The target is a pentapeptide repeat-containing protein from Archaea, and the sequence used here may be one domain of it. Such repeats typically coil into a regular, ladder-like fold.

Target sequence: MGSDDEPKPLDWSFQGRSGADLHKAIHPNSNFKRCILEEADLTEANFEGSDFSRAAMRGANLMKSNFDNCDFRGADLRKAKMNMADFRNCKLTGADLRGIRGRYAIWQGADWWNAKVDEDLAKVLQKKWRRPESDAPSQD

The starting design is a minibinder of 76 residues.

Starting design: DDDDDEEDEEEDRRIDEELAASERRLERLLRAAGADDPDNGFDGVDDELFEPMQLVQSVIMKLRLERQRRRQARAQ

Computed backbone of the complex, before any changes:
């Protein structure tokens, strides 16, 4: 009922969209699985709840964007710009975060420890967004 | 019917005004943080600015989404 008023999700799965201009785009719950988004402009966009698993996003600009509850498992995010990006509750297992810049980015609830990260980034994340001691699933 | 259009236009103006004010507040916070220099570390270095920036950015995202929802409802 209320979902009919939501912005229309995109389905760009498996598509080649290098350099795409998604500045200020508002498309929550979109499908970008295995999308090629290298050097794309996603600044100030809202893609919360979207699937970016295995997407190729090397050099993408994600500054000031909302990726709350997104799936980035296996995504290539090397050298992406992420200042002030919101990665709350993201799945990052197997993601490649080497070379990123992310001042003031939000990592609450994201499993950054399961991603490939530079040593200096890992130190910053460990200090402010520390891996929970008990991150194993609770029994049902 | 004319009353409904006026109320909708007034609410759109209210959303736009709140959005503009929030965007100006975010810019002030960014200046207080000393400009966005990606080489000064990977995460915020001033914890006192971190929470206000998160809050304002969240408000901006909510307002932009609400504005988009209203535009879609009118396009139908």
């Amino acid at each position: 009922m209320g979902s009919d008023d939501e912005p229309k999700p995109l389905d760009w799965s498996f598509q080649g969209r290098s350099g795409a201009d998604l500045h200020k785009a508002i498309h929550p719950n979109s499908n970008f699985k295995r999308c090629i988004l290298e050097e794309a402009d996603l600044t100030e966009a809202n893609f919360e709840g979207s699937d970016f698993s295995r997407a190729a996003m090397r050099g993408a600009n994600l500054m000031k964007s909302n990726f709350d509850n997104c799936d980035f498992r296996g995504a290539d995010l090397r050298k992406a710009k992420m200042n002030m990006a919101d990665f709350r509750n993201c799945k990052l297992t197997g993601a490649d975060l080497r070379g990123i810049r992310g001042r003031y980015a939000i990592w609450q609830g994201a499993d950054w420890w399961n991603a490939k990260v530079d040593e200096d980034l890992a130190k910053v994340l460990q200090k402010k967004w520390r891996r929970p001691e008990s991150d194993a699933p609770s029994q049902d | 019917d004319d009353d409904d259009d006026e109320e909708d236009e007034e609410e759109d103006r209210r959303i736009d005004e709140e959005l503009a004010a929030s965007e100006r507040r975010l810019e002030r916070l960014l200046r207080a943080a000393g400009a966005d220099d990606p080489d000064n570390g990977f995460d915020g270095v001033d914890d006192e600015l971190f929470e206000p920036m998160q809050l304002v950015q969240s408000v901006i995202m909510k307002l932009r989404l609400e504005r988009q929802r209203r535009r879609q409802a009118r396009a139908q």

Two binder helices and the loop between them face the target. From helix 1, L26 and L30 rest against the target's M84, while A33 sits by Y104. In the loop, F42 nestles among I100, R101, L121 and V124. Helix 2 does much of the remaining work: D47 pairs with K128, F50 lies against Y104, I106, K128 and W129, M53 sits between M84 and Y104, and Q57 reaches K64 and M84. Further along, R64 forms a salt bridge with E44, L65 and Q72 cover P7, and R69 pairs with E6.

The structures are all computer predictions, and each ranking is judged from the predicted interface, not from a laboratory measurement. Each step below tests one or two replacements on the current lead, which at first is the starting design.

## Step 1: D39→L/Q57→A

What happens when two polar side chains become nonpolar? D39, in the loop, only grazes the target's R101. Q57, on helix 2, lies against K64 and M84 and hydrogen-bonds to the backbone of both.

The pair is predicted to destabilize the complex severely, so the starting design remains the current lead. The model no longer settles on a trustworthy placement, leaving no new contacts to read. Alanine is probably too small to replace what Q57 does, though D39→L may share the blame.

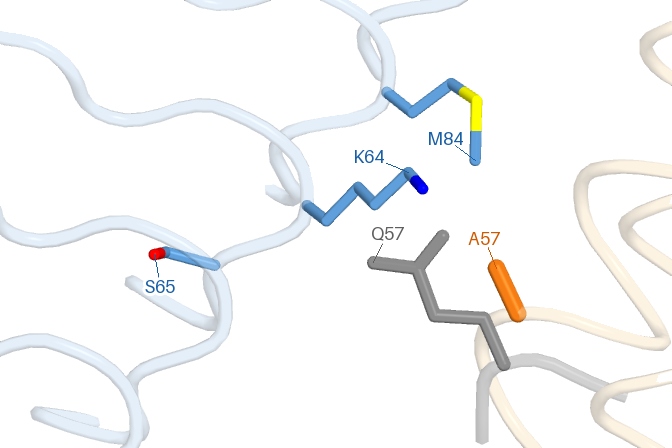
Close-up of Q57→A near the target's K64, S65 and M84, with the old side chain in gray, the new one in orange and the target's residues in blue. The close-ups each come from a single predicted structure, whose polar contacts are dashed; some don't hold up in repeat predictions, and the text doesn't count them.

## Step 2: M53→Y

Can a tyrosine take the place of a methionine on helix 2? M53 sits against the target's M84 and Y104, in the middle of the interface.

This variant ranks far lower than the current lead, which stays unchanged. Again the predicted placement is too uncertain to yield contacts. With only one replacement, the loss belongs to this position: a rigid aromatic ring may fit less easily here than methionine's flexible chain.

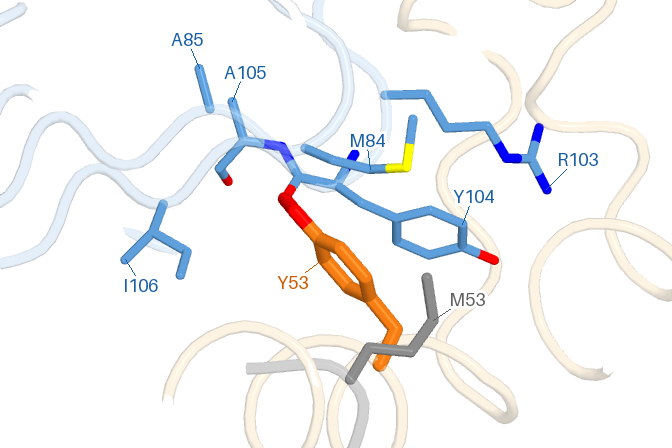
Close-up of M53→Y, with the target's M84, A85, R103, Y104, A105 and I106 drawn.

## Step 3: G41→L/V45→T

Does the loop have room for a larger residue at 41 and a more polar one at 45? In the current lead, G41 brushes R103, and V45 lightly meets R103 and Y104.

The two replacements leave the ranking about where it was, and neither is carried forward. L41 makes only slight contact with R101, G102 and R103. T45 now sits against K128, and its backbone hydrogen-bonds to that residue. Near the far end of the binder, Q72 trades P7 for D5, and Q76 gains contact with D4, including a hydrogen bond to its backbone. The contacts alone don't explain why these changes bring no overall gain.

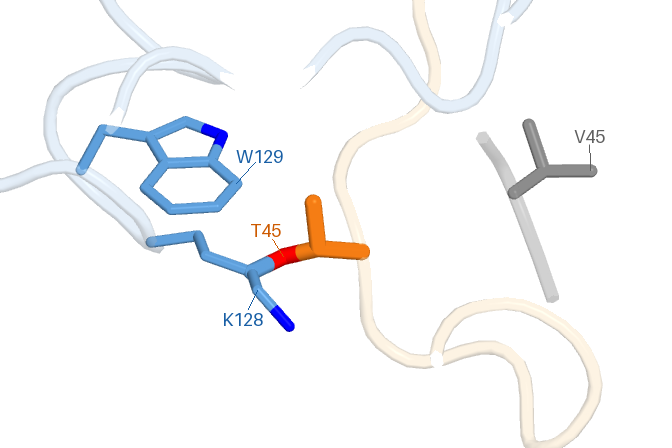
Close-up of V45→T near the target's K128 and W129, with the old binder laid onto the new pose.

## Step 4: D43→N/Q57→S

Would a small polar residue be enough at 57? Q57 still hydrogen-bonds to the backbone of K64 and M84 and lies against both. Its partner in this step, D43, is a loop residue that grazes R103 and V124.

The double variant is predicted to bind more weakly, and the current lead holds. S57 keeps only a light touch on M84, while N43 keeps one on R103. Elsewhere, D39 gains a salt bridge with K81, but the ranking still falls. Serine's short side chain is a likely reason, although D43→N also removes a negative charge near R103.

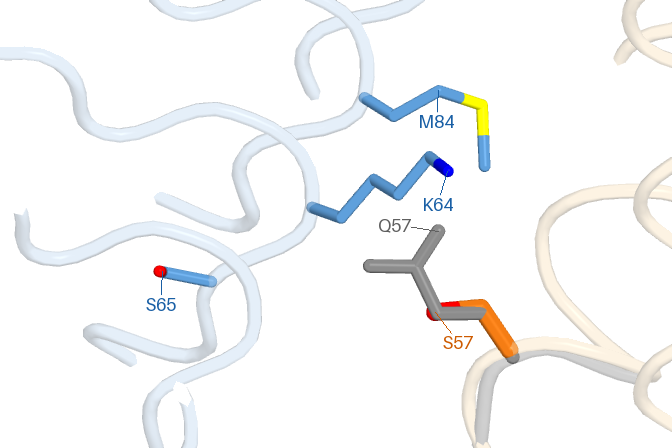
Close-up of Q57→S beside the target's K64, S65 and M84.

## Step 5: D47→Q/R64→I

How much do two charged residues on helix 2 matter? D47 forms a salt bridge with the target's K128. R64 forms one with E44, despite having the positively charged K24 nearby.

Removing both charges is predicted to destabilize the complex by a wide margin, and the current lead is kept. No reliable interface emerges from the model. Neither glutamine nor isoleucine can form a salt bridge, which plausibly contributes, but the step cannot say which position matters more.

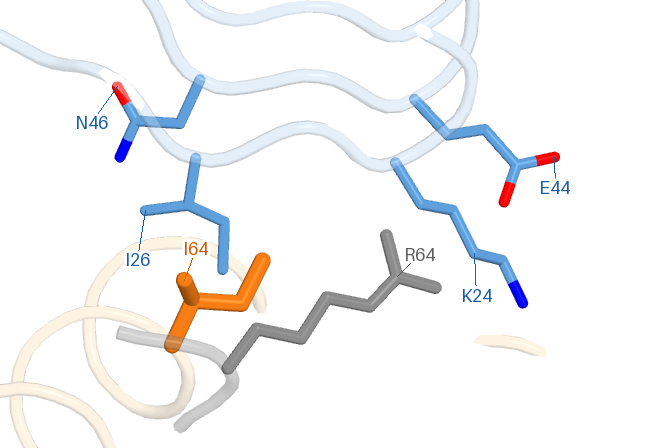
Close-up of R64→I, with the target's K24, I26, E44 and N46 drawn.

## Step 6: V45→W/A73→K

Can position 45 take the largest side chain of all? V45 has only light contact with R103 and Y104, and A73, near the end of helix 2, has no steady contact with the target.

The ranking hardly moves, so the current lead stays as it is. W45 does find neighbors, lying against Y104, K128 and W129, and the backbone of G44 gains a hydrogen bond to Y104. But F50 loses its contact with K128 and W129, and M61 loses N66. The tryptophan probably takes over surface that F50 was already using. K73 still has no steady contact.

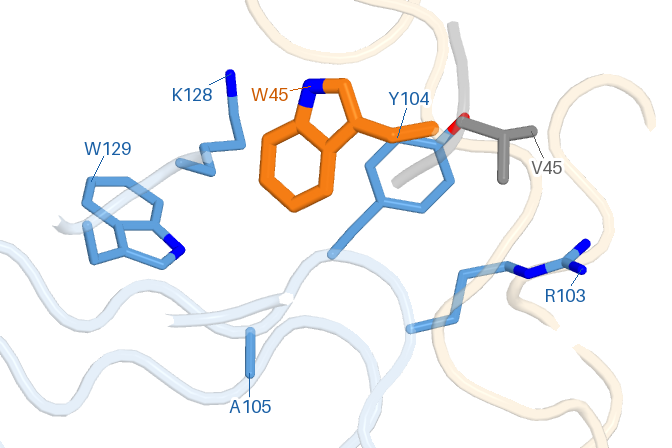
Close-up of V45→W among the target's R103, Y104, A105, K128 and W129.

## Step 7: P38→D/R64→K

If R64 needs a positive charge, will lysine serve? R64 pairs with E44 near K24. P38, in the loop, lightly touches N83 and R101.

This combination ranks far lower, and it is not carried forward. The predicted placement is too uncertain to show contacts. Lysine keeps the positive charge, so charge alone doesn't account for the result, and the effect of P38→D cannot be separated from it.

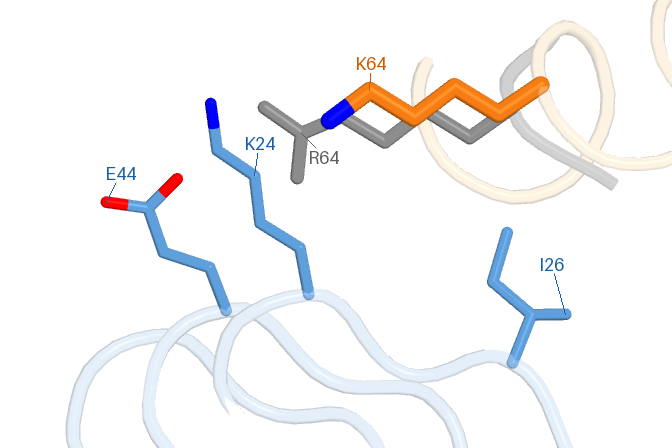
Close-up of R64→K, with the target's K24, I26 and E44 drawn.

## Step 8: Q57→F

What if position 57 gives up its hydrogen bonds for a large aromatic ring? Q57 bonds to the backbone of K64 and M84 and rests against both residues.

Phenylalanine is predicted to stabilize the complex, and Q57→F becomes part of the new current lead. F57 spreads over K64, S65, N66 and M84. Elsewhere, A35 gains contact with R103, L49 with Y104 and M61 with N46, while Q72 loses P7. Because this replacement stands alone, the gain can be credited to it; the larger nonpolar surface likely outweighs the lost hydrogen bonds.

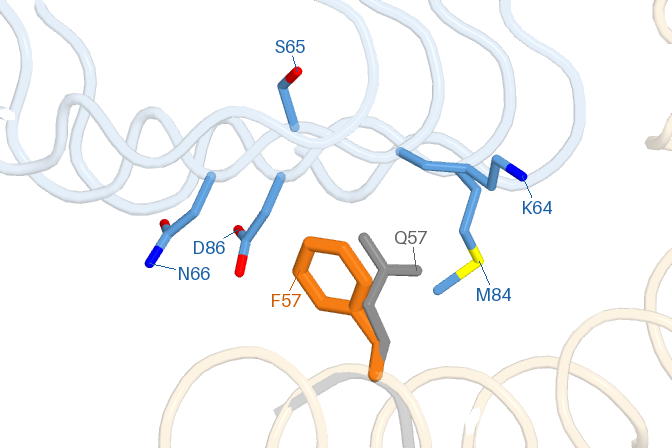
Close-up of Q57→F with the target's K64, S65, N66, M84 and D86.

## Step 9: E27→F/A73→E

Can helix 1 swap a charge for an aromatic ring while helix 2 gains a charge? E27 forms a salt bridge with K64, and A73 lightly touches D5.

The current lead survives this step, since the pair is predicted to bind much more weakly. No dependable contacts can be read for either new residue. One possible factor is that E73 brings a negative charge close to the target's acidic D5, but the two effects cannot be told apart.

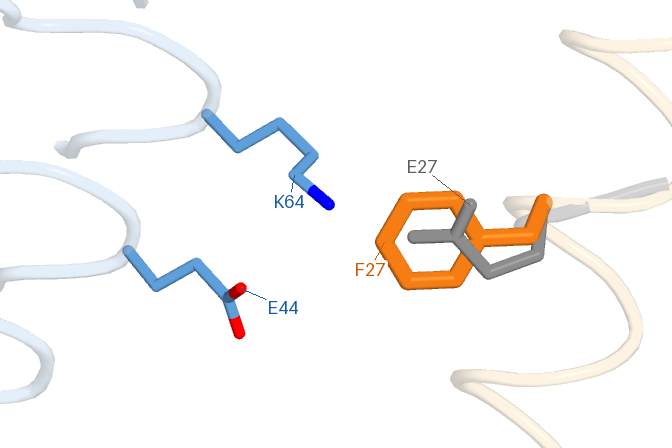
Close-up of E27→F near the target's E44 and K64, with the variant laid onto the earlier design's pose.

## Step 10: R69→Q

Does R69 need its charge, or is its length enough? On helix 2, this arginine lies against E6 and forms a salt bridge with it.

The glutamine variant ranks lower, so arginine stays in the current lead. Q69 touches D5, E6 and P7, a broader set of neighbors, yet it can't form a salt bridge. Q76 also loses its hydrogen bond to the backbone of D4. Losing the positive charge beside an acidic patch is the likely cost.

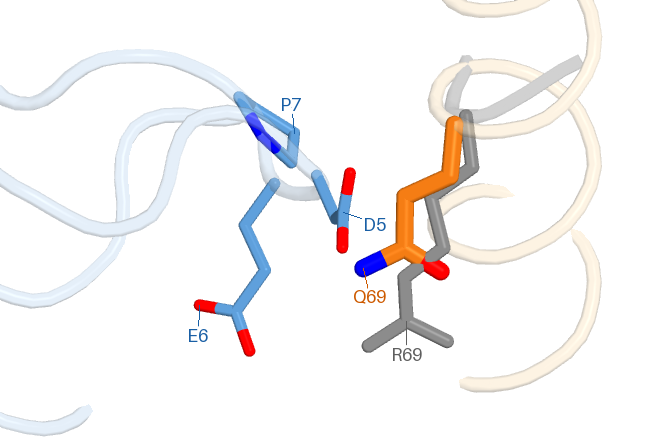
Close-up of R69→Q beside the target's D5, E6 and P7.

## Step 11: E27→R

What if the charge at position 27 is reversed? E27 pairs with the target's K64, so arginine would place two positive charges in the same area.

The result is about level with the current lead, and E27 is retained. R27 has no steady contact with the target. R69 gains contact with D5, while the backbone of G41 loses a hydrogen bond to R103. The E27–K64 salt bridge therefore seems to contribute little overall, perhaps because the long arginine can turn away from K64.

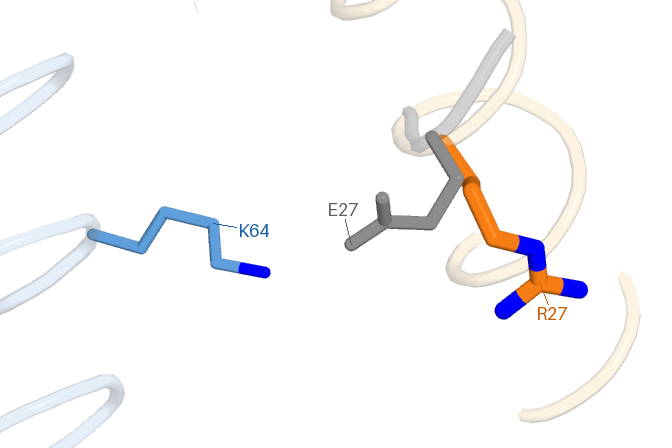
Close-up of E27→R, with the target's K64 drawn.

## Step 12: V45→G/M53→F

Would an aromatic ring without tyrosine's hydroxyl suit position 53? M53 rests against M84 and Y104. V45, changed alongside it, now sits against R103 and Y104.

The step is predicted to destabilize the complex strongly, leaving the current lead in place. Once more there is no reliable placement to examine. The result agrees with the earlier tyrosine trial, in that a rigid ring may not suit position 53, but the loss of V45's side chain could also contribute.

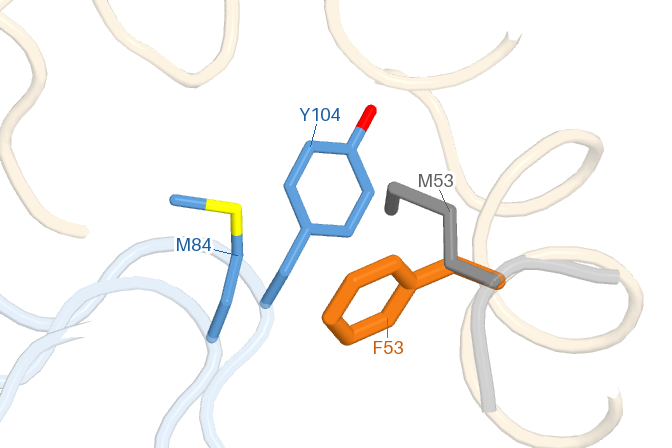
Close-up of M53→F, with the target's M84 and Y104 drawn.

## Step 13: Q72→L/Q76→R

Can the far end of the binder make more of the target's first residues? Q72 lightly touches D5, E6, P7 and K8, while the side chain of Q76 hydrogen-bonds to the backbone of D4.

Together, these replacements rank higher, and both enter the current lead. L72 now sits firmly against D5, E6 and P7, and R76 forms a salt bridge with D4. F50 loses its contact with I106. A positive charge facing an acidic residue is a sensible source of the gain, but the step doesn't divide credit between the two.

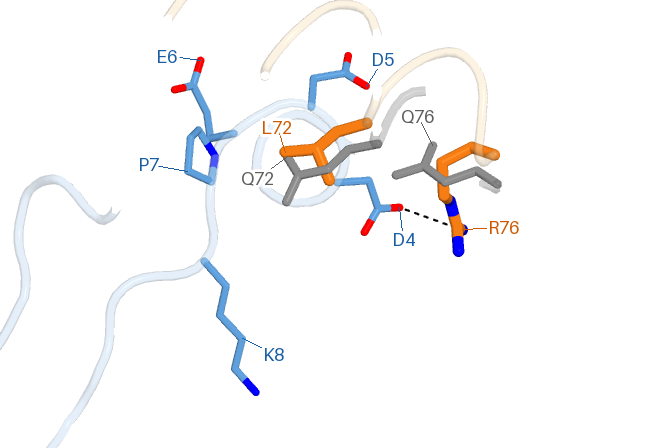
Close-up of Q72→L/Q76→R, with the target's D4, D5, E6, P7 and K8 drawn.

## Step 14: Q68→N/A73→L

Is there more to gain nearby, with a shorter polar residue at 68 and a larger nonpolar one at 73? Q68 lies against P7, and A73 grazes D4 and D5.

The model predicts much weaker binding, so neither replacement is kept. N68 contacts I26 instead of P7, and L73 rests on D5. R69 moves its salt bridge from E6 to D5, and F57 loses D86. Asparagine's shorter reach may explain the lost contact with P7, but the contacts don't make clear why the overall drop is so large.

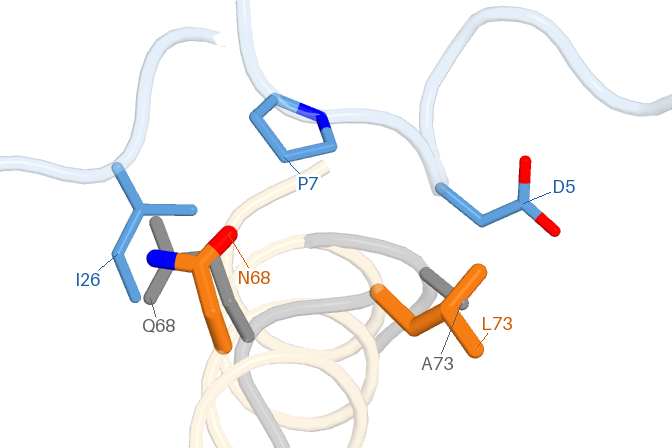
Close-up of Q68→N/A73→L around the target's D5, P7 and I26.

## Step 15: F50→Q/L65→H

Can hydrogen bonds replace nonpolar contact on helix 2? F50 sits against Y104, K128 and W129, and L65 covers P7.

Despite several new hydrogen bonds, this pair is predicted to bind more weakly than the current lead, which is retained. Q50 bonds to K128 and to the backbone of Y104 and still touches both residues, but it loses W129. H65 bonds to E6 and stays against P7. F57 loses D86. The missing aromatic surface at 50 is a plausible cause, though L65→H cannot be ruled out.

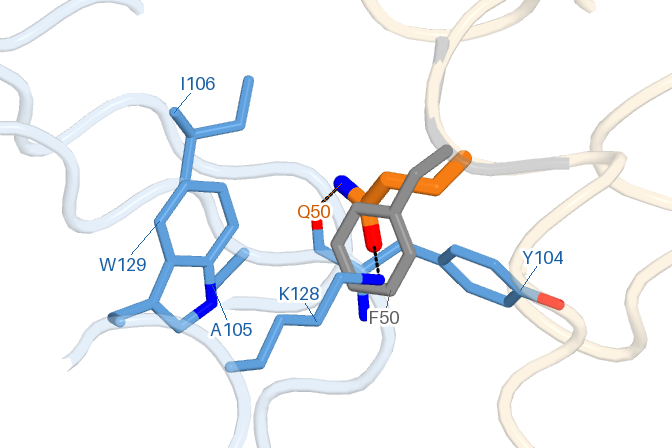
Close-up of F50→Q with the target's Y104, A105, I106, K128 and W129.

## Step 16: G41→L/D46→S

Does leucine at 41 fare differently in this newer background, with D46→S beside it? The backbone of G41 hydrogen-bonds to R103, and that of D46 to Y104.

This time the variant ranks higher, and both replacements join the current lead. L41 and S46 keep those backbone bonds, and L41 also gains contact with R101. Around them, the backbone of G34 bonds to R103, D39 forms a salt bridge with K81, and N40 hydrogen-bonds to N83. Leucine's added nonpolar surface may help, but the same replacement brought no gain earlier, alongside V45→T, so its own effect remains open.

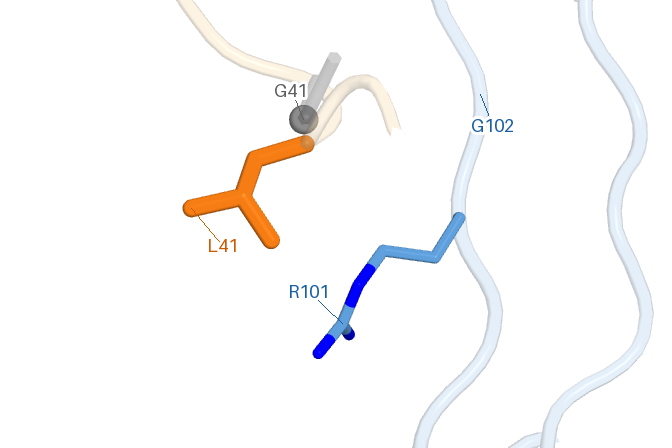
Close-up of G41→L beside the target's R101 and G102.

## Step 17: F42→M

Can a flexible methionine stand in for the loop's phenylalanine? F42 sits against G102, L121 and V124.

The replacement is predicted to destabilize the complex badly, and F42 stays. M42 reaches G102, W107 and L121 but loses V124. The backbone of G44 gains a hydrogen bond to R103, yet P38 loses M63, D39 loses its salt bridge with K81, and N40 loses its bond to N83. The aromatic ring probably fills this site better than methionine's slimmer chain.

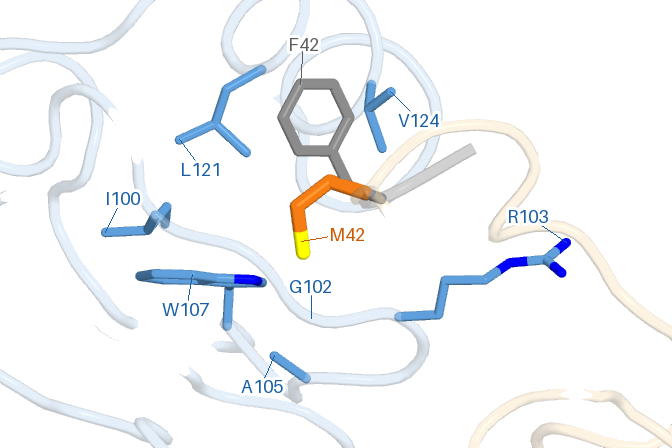
Close-up of F42→M with the target's I100, G102, R103, A105, W107, L121 and V124.

## What this target wants from a binder

The design from step 16 is the overall best. It carries G41→L, D46→S, Q57→F, Q72→L and Q76→R, and it ranks far higher than the starting design.

Final design: DDDDDEEDEEEDRRIDEELAASERRLERLLRAAGADDPDNLFDGVSDELFEPMQLVFSVIMKLRLERQRRRLARAR

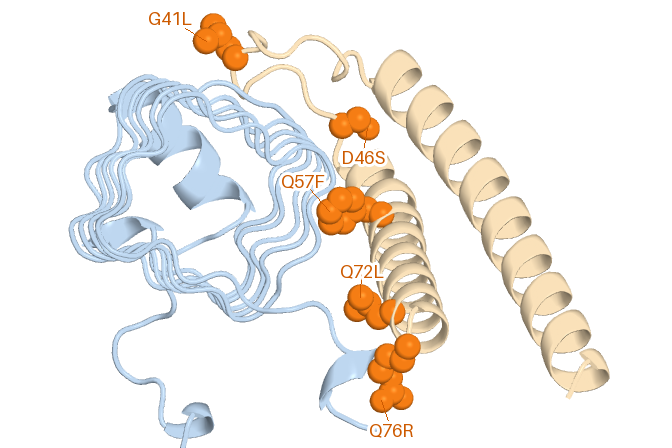
The whole final complex, with the target in pale blue, the binder in pale orange and the side chains that differ from the start shown as orange spheres.

The predictions favor a nonpolar core with charges placed around it. The clearest evidence comes from single replacements. Position 57 favors a large aromatic side chain over K64, S65, N66 and M84; alanine and serine there both accompany losses. Position 42 favors phenylalanine against G102, L121 and V124. Position 53 favors methionine between M84 and Y104: tyrosine alone fares badly, and phenylalanine does too, though alongside V45→G. F50 also appears worth keeping near Y104 and W129, with the caveat that its test included L65→H.

At the edges, charge should match the target. R69 is favored opposite E6, and R76 suits the acidic D4 and D5, with L72 beside it covering P7. D47 facing K128 and R64 facing E44 look valuable, but both were tested only in combinations. Not every salt bridge matters equally, since E27 can become arginine with little predicted change.

The loop offers some freedom. Position 45 accepts threonine or tryptophan without a clear gain, and leucine at 41 appears in both a neutral pair and a favorable one. The predictions advise against shrinking residue 57, putting an aromatic ring at 53 or giving up the positive charge at 69. They also suggest caution with Q68→N and with acidic or bulky nonpolar residues at 73, whose separate effects remain unresolved.